# Mutating a minibinder against halobacterial NusA

The target is the probable transcription termination protein NusA from Halobacteria, possibly just one domain of it.

Target sequence: MAVTLDDDARQYLATFEEVTGATGIDCVPEERDERDTSSGASAGTDAAHSSGVEHDGGNENTTATGDVESRHSDRLVIVVERGQMGEAIGPEGQTIQQLEDRLGRSIRLVENADDPESFVANAFAPAAVYNVTISENDDTVAYVEVADADRGIAIGSGGRTIETARTLAARHFEIDDIQLI

Starting minibinder: MSERERREVERAVREAVEALGRSPGYSASMVQYLMNILKGRYEKDPEKHRAFLDAFREARQEVERARR

Structure prediction before any mutation:
């Protein structure tokens, strides 16, 4: 199933392929959980004044000098063609580190798969997933059996890992939800 | 699967994870890469696959705790 890539994703994947030589299938942001809805600045209900006039909140006191991107950044998740994770990571991780430096973003890789069960399991690595069962009653739901000790890793801080897995499963296999069992 | 075979899987997996944990290239991506390689080695036999997952998880947790 082909996915639709927006302009930013196409550019990230072009850079990914240039730096690593591997083929990138998809690229989505994965939200950092440390922000408490950093969008809270807009009093959205106000309406007429979303005045956001806003001085856009330019905080000039950002202390970390080279770390501006981390204040706003989500990690990028890139789906890599089957069998190409080693090329993307490179010896001792040097290639993926070069890519992270070039983009100014942290990157997590998910290996592509032709079947939905393997794809969903790959989206949770390195959590120990014992099995994935797809149920197609009213909605299509993947039930993921994960080791109890790895449920925290499978959920991720603020739910970011399972939410990314849900996003990828919907995009690539039209799966409506994922539940950990 | 015999108990001897199960212990052989567990030892091989633990040794590989511990070697990665000592390497300067340790990272989440390298852990995932090693997991995918070992999965390909054991996934055809359901009992070996389960032993691999459990041993991998345990060894990974020990390495990560030691690196904190």

All structures and binding outcomes here are computed predictions, with no affinity measurements behind them.

## Step 1: R60Y/Q61E

R60Y/Q61E is predicted to weaken binding greatly. In the starting design, binder R60, on helix 3, forms a salt bridge with target D150 and both packs against target P126 and hydrogen-bonds to its backbone. Binder Q61 only grazes target A149 and D150. The mutant cannot be placed reliably. Removing a positive charge and adding a negative one beside an aspartate could both hurt, but their effects are not separated.

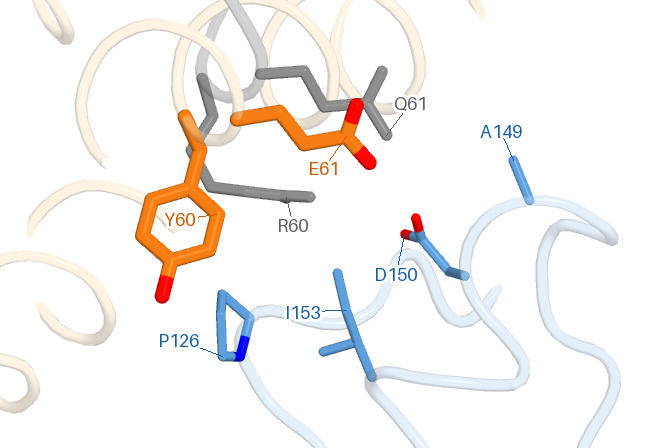
R60Y/Q61E near target P126, A149, D150 and I153, with old side chains gray, new ones orange and target residues blue. Each close-up shows one of several predicted models, with close polar atoms joined by dashes; the text follows the consensus of the predictions, so the two can differ.

## Step 2: N36F

N36F makes a poorer predicted binder. On helix 2, the asparagine lightly brushes target M85 and E111, whereas phenylalanine packs against both. Meanwhile, binder D54 stops packing on target Y130. A bulky ring beside a carboxylate may be a poor trade for that contact.

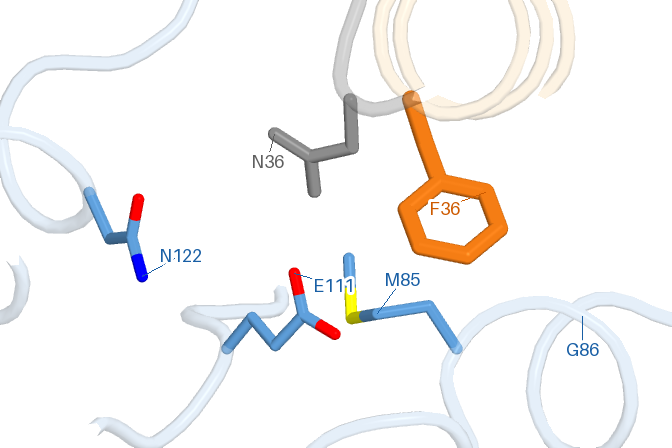
N36F with target M85, G86, E111 and N122.

## Step 3: Q61R

Q61R is inferior by the score. Arginine might seem a natural partner for nearby target D150, yet the glutamine's faint contacts give way to an uncertain pose, leaving the loss unexplained.

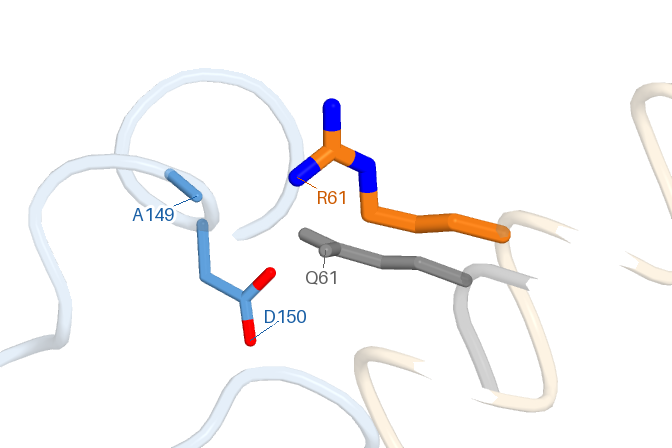
Q61R beside target A149 and D150.

## Step 4: R50K

R50K is predicted to weaken binding. The helix 3 arginine lies against target Y130, which lysine scarcely reaches. The charge is unchanged, so the ring probably favors arginine's longer reach and flat guanidinium group.

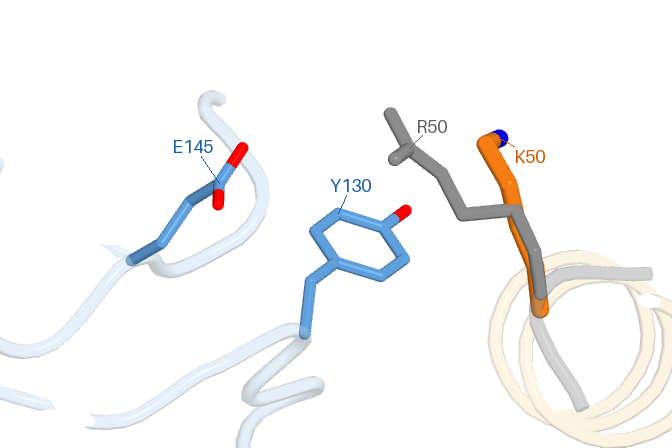
R50K with target Y130 and E145.

## Step 5: Q61K

Q61K gives a much poorer predicted binder, with no dependable pose. Both positive replacements have now fared worse than glutamine, despite its marginal contact with target A149 and D150. The starting sequence remains the working design.

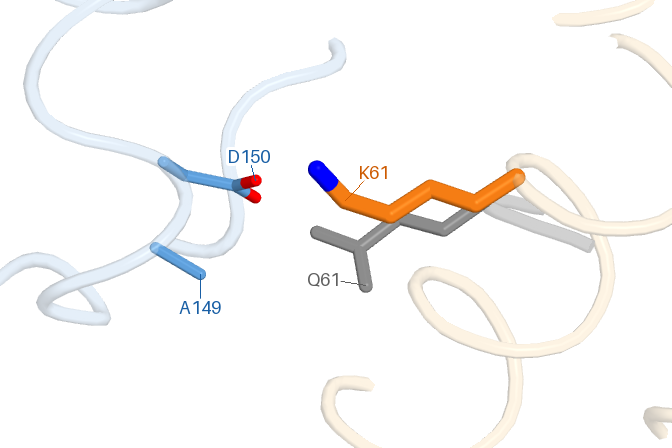
Q61K beside target A149 and D150.

## Step 6: S29H

S29H is predicted to strengthen binding greatly. The small serine on helix 2 hardly meets target I89. Histidine packs against target I96 and hydrogen-bonds to target E100 and the backbone of I107. Its ring offers both a packing surface and polar nitrogens, which apparently suits this mixed patch and outweighs the lost contact between binder V31 and target P126. S29H enters the working design.

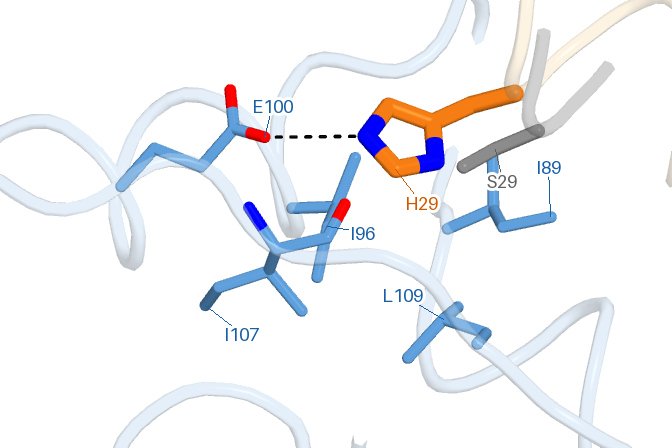
S29H among target I89, I96, E100, I107 and L109.

## Step 7: Q32L/M35F

Q32L/M35F is superior by the score. Binder Q32 packs on target M85 and hydrogen-bonds to the backbone of L109; leucine trades that bond for packing across M85, L109 and A125. One turn along helix 2, phenylalanine keeps the methionine's contact with target P126 and adds A125.

Binder V31 also regains target P126, while hydrogen bonds disappear from binder H29 to target I107 and from binder N36 to target E111. Fuller coverage of a nonpolar surface plausibly repays those losses, though neither mutation can be credited alone. Both join the working design.

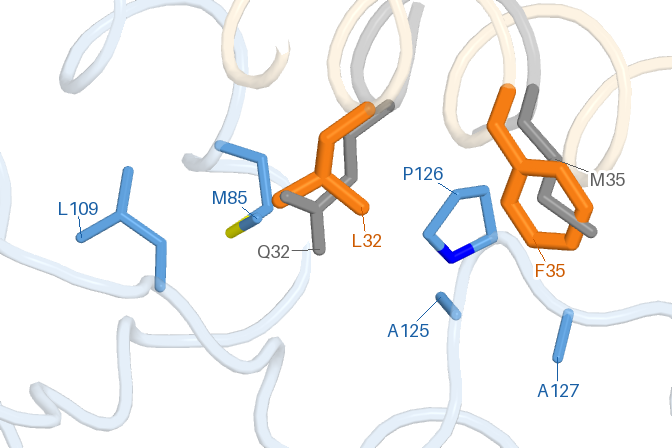
Q32L/M35F against target M85, L109, A125, P126 and A127.

## Step 8: R60E

R60E yields a poorer predicted binder. The arginine's salt bridge to target D150 and hydrogen bond to the P126 backbone both vanish, and glutamate finds no lasting partner. This isolated change suggests that the site wants a positively charged hydrogen-bond donor.

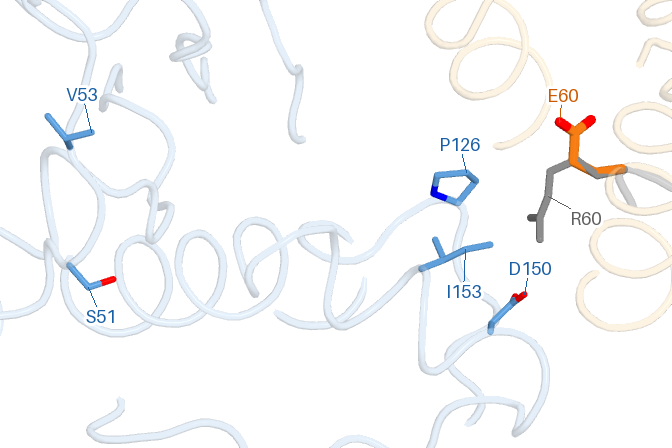
R60E with target residues including P126, D150 and I153.

## Step 9: L53K/E64D

L53K/E64D is far inferior by the score. Binder L53, on helix 3, rests on target A128 and Y130. Lysine instead packs on V129 and Y130 and hydrogen-bonds to the V129 backbone, giving up A128. Binder position 64 has no stable contact either way, so suspicion falls on the charge introduced at a nonpolar contact.

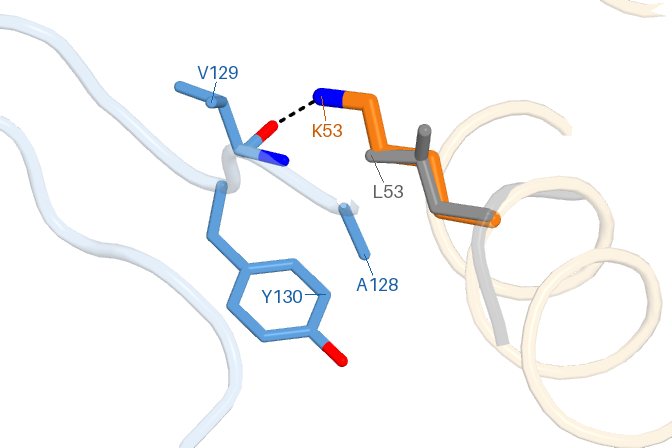
L53K beside target A128, V129 and Y130.

## Step 10: E64D

E64D alone leaves predicted binding essentially unchanged and is not kept. Neither acidic side chain engages the target steadily from this part of helix 3. That points to L53K as the cause of the previous step's loss.

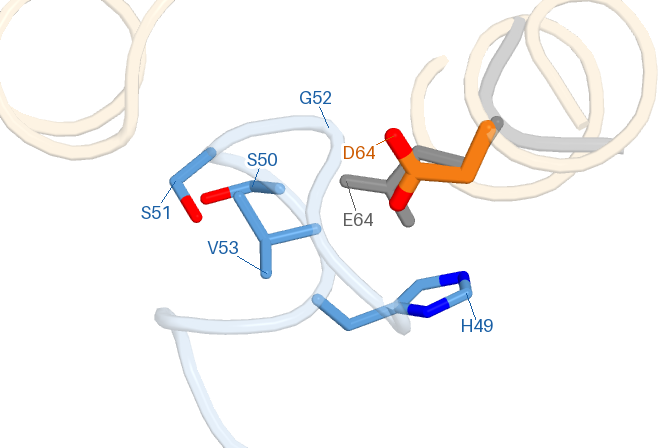
E64D near target H49, S50, S51, G52 and V53.

## Step 11: A28E/R68K

A28E/R68K is about level by the score. On helix 2, glutamate forms a salt bridge with target R75 where alanine had no steady partner, and binder H29 recovers its bond to the target I107 backbone. The binder's terminal residue 68 stays unengaged. The added bonds bring no net gain, perhaps because water competes for them, and neither mutation is retained.

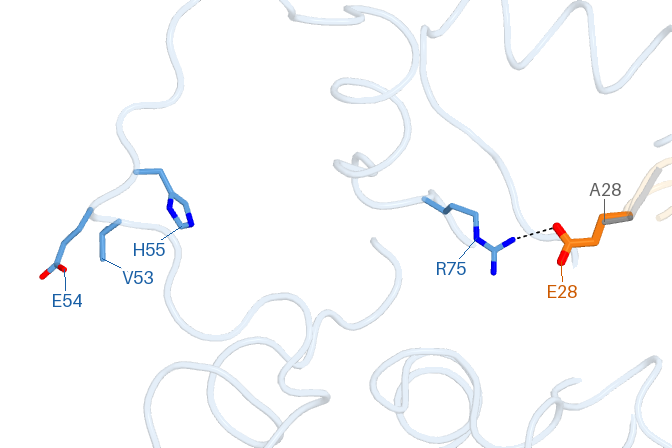
A28E with target V53, E54, H55 and R75.

## Step 12: Y26F/Y33Q

Y26F/Y33Q makes little difference to predicted binding. Binder position 26, in a loop, has no persistent contact with either ring. On helix 2, Y33 covers target G86 and I89, while glutamine keeps only I89. The aromatic ring at 33 thus seems dispensable, although the working design keeps both tyrosines.

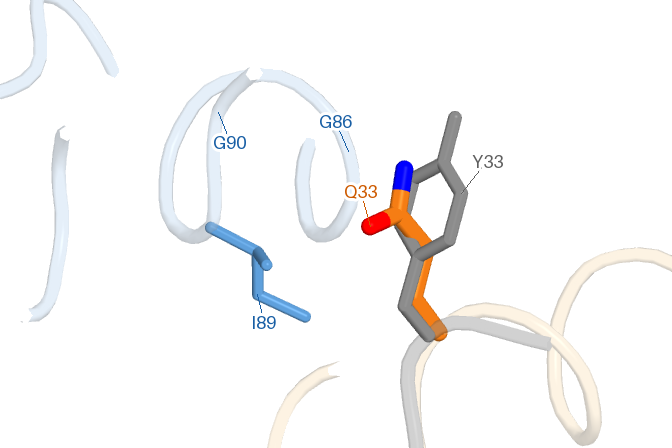
Y33Q beside target G86, I89 and G90.

## Step 13: L53D/F56Y

L53D/F56Y is predicted to weaken binding sharply, and its pose is unreliable. Aspartate puts a short, charged side chain where leucine covered target A128 and Y130. Tyrosine adds a hydroxyl to binder F56, which only skims target P126. Losing leucine is the likelier culprit given step 9, but this pair cannot establish that.

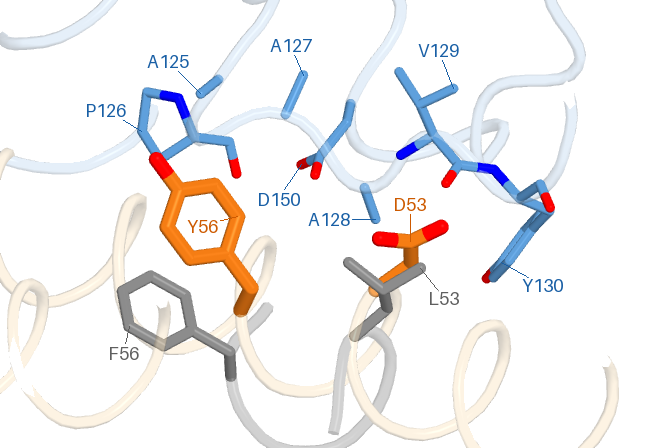
L53D/F56Y laid onto the earlier design's pose, with target residues including P126, A128 and Y130.

## Step 14: L53W/Q61W

L53W/Q61W is a far poorer predicted binder. Tryptophan at 53 extends the leucine's packing to target A127 and V129, while at 61 it still only grazes target A149 and D150. Elsewhere, binder K39 loses its salt bridge to target E111, and binder D54 its packing on target Y130. Extra bulk may shift the binder, and either mutation could be responsible.

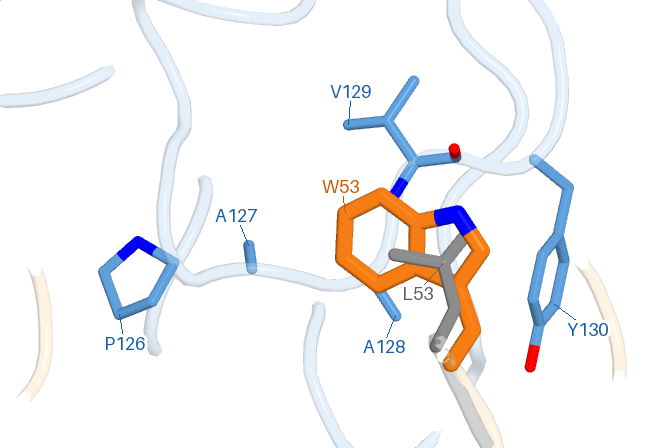
L53W against target P126, A127, A128, V129 and Y130.

## Step 15: Y33W/L53I

Y33W/L53I proves much inferior by the score. Tryptophan keeps target I89 but exchanges G86 for P91 and E92, while isoleucine retains the leucine's partners, target A128 and Y130. Binder L32 moves from target L109 to I89, and binder R57 picks up target A128. The larger ring may displace helix 2, or isoleucine's branching may fit poorly; the contacts do not settle which.

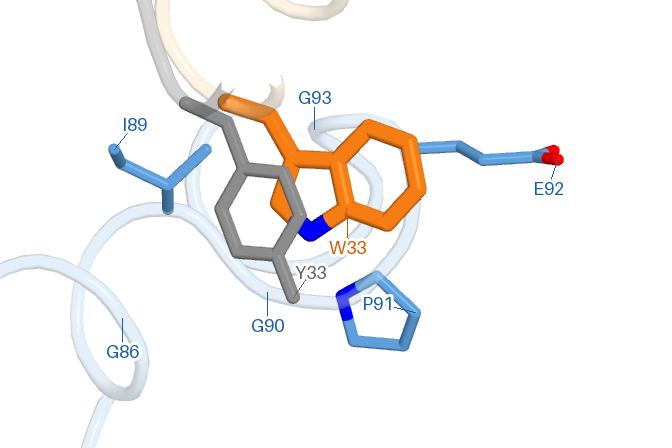
Y33W with target residues including G86, I89, P91 and E92.

## Step 16: F56M

F56M has no appreciable effect on predicted binding and is set aside. Methionine gives up the phenylalanine's glancing contact with target P126, suggesting that this helix 3 contact contributes little.

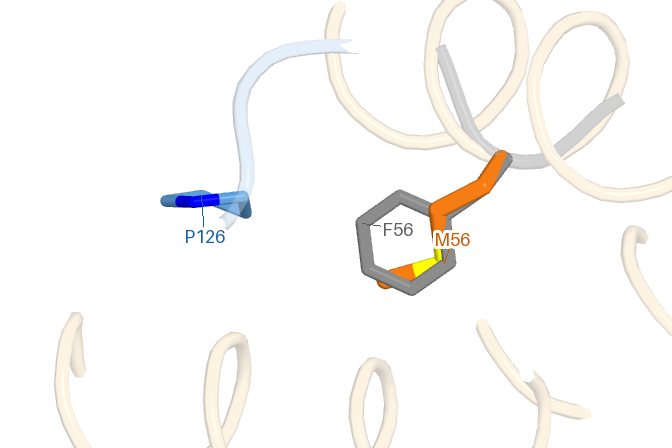
F56M near target P126.

## Step 17: R57K

R57K is an equally good predicted binder, or nearly so, and is not adopted. Both side chains pack against target D150 from helix 3. Unlike at binder position 50, either long, positive side chain appears to serve.

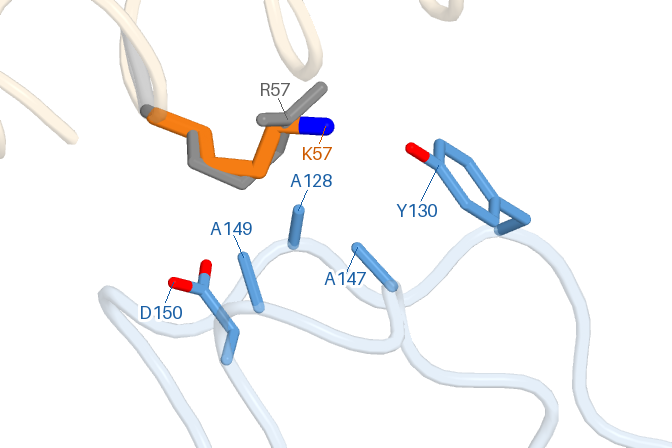
R57K with target A128, Y130, A147, A149 and D150.

## Step 18: R68E

R68E roughly ties the working design by the score and is not carried forward. Neither residue holds a target contact from the binder's C-terminus, which probably explains why reversing the charge matters so little.

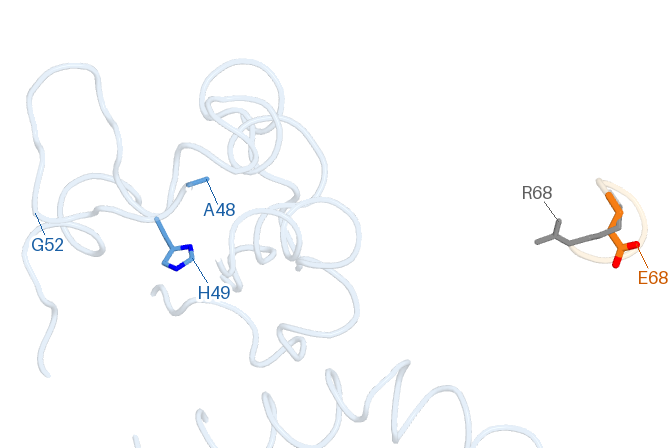
R68E near target A48, H49 and G52.

## The final design

The best design carries S29H/Q32L/M35F. It is a far better predicted binder than the start, and its interface is modelled with confidence.

Final sequence: MSERERREVERAVREAVEALGRSPGYSAHMVLYLFNILKGRYEKDPEKHRAFLDAFREARQEVERARR

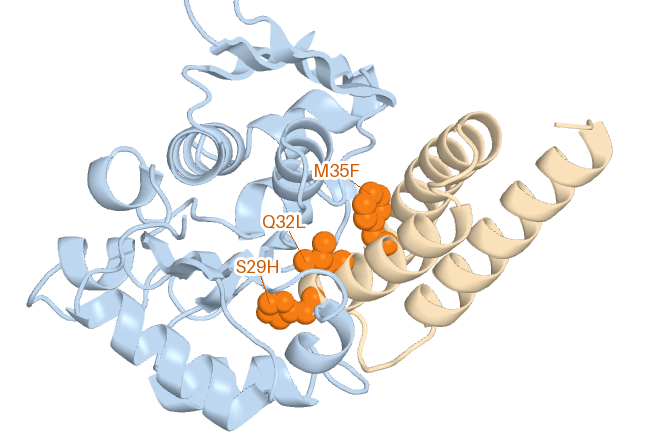
The final complex, with the target pale blue, the binder pale orange and side chains that differ from the start as orange spheres.

## What this target wants from a binder

On binder helix 2, the predictions favor histidine at 29, packing on target I96 and hydrogen-bonding to E100. They also favor the nonpolar pair L32 and F35 over target M85, L109, A125 and P126. Binder M30, V31, Y33 and N36 add packing around them, and K39 pairs with target E111.

On helix 3, they favor keeping R50 against target Y130, which binder D54 also packs on and hydrogen-bonds to. Leucine is the safest choice at 53, over target A128 and Y130: every variant replacing it fares far worse, though each carries a second mutation. Near target D150, the favored binder residues are arginine at 60, arginine or lysine at 57, and glutamine at 61.

The predictions disfavor phenylalanine at binder position 36, lysine at 50, charge at 53, glutamate at 60 and positive residues at 61. Changes tried at 26, 28, 64 and 68 offer nothing on their own evidence. Extra contacts alone are a poor guide, since several bulkier variants gain them locally while losing established ones elsewhere.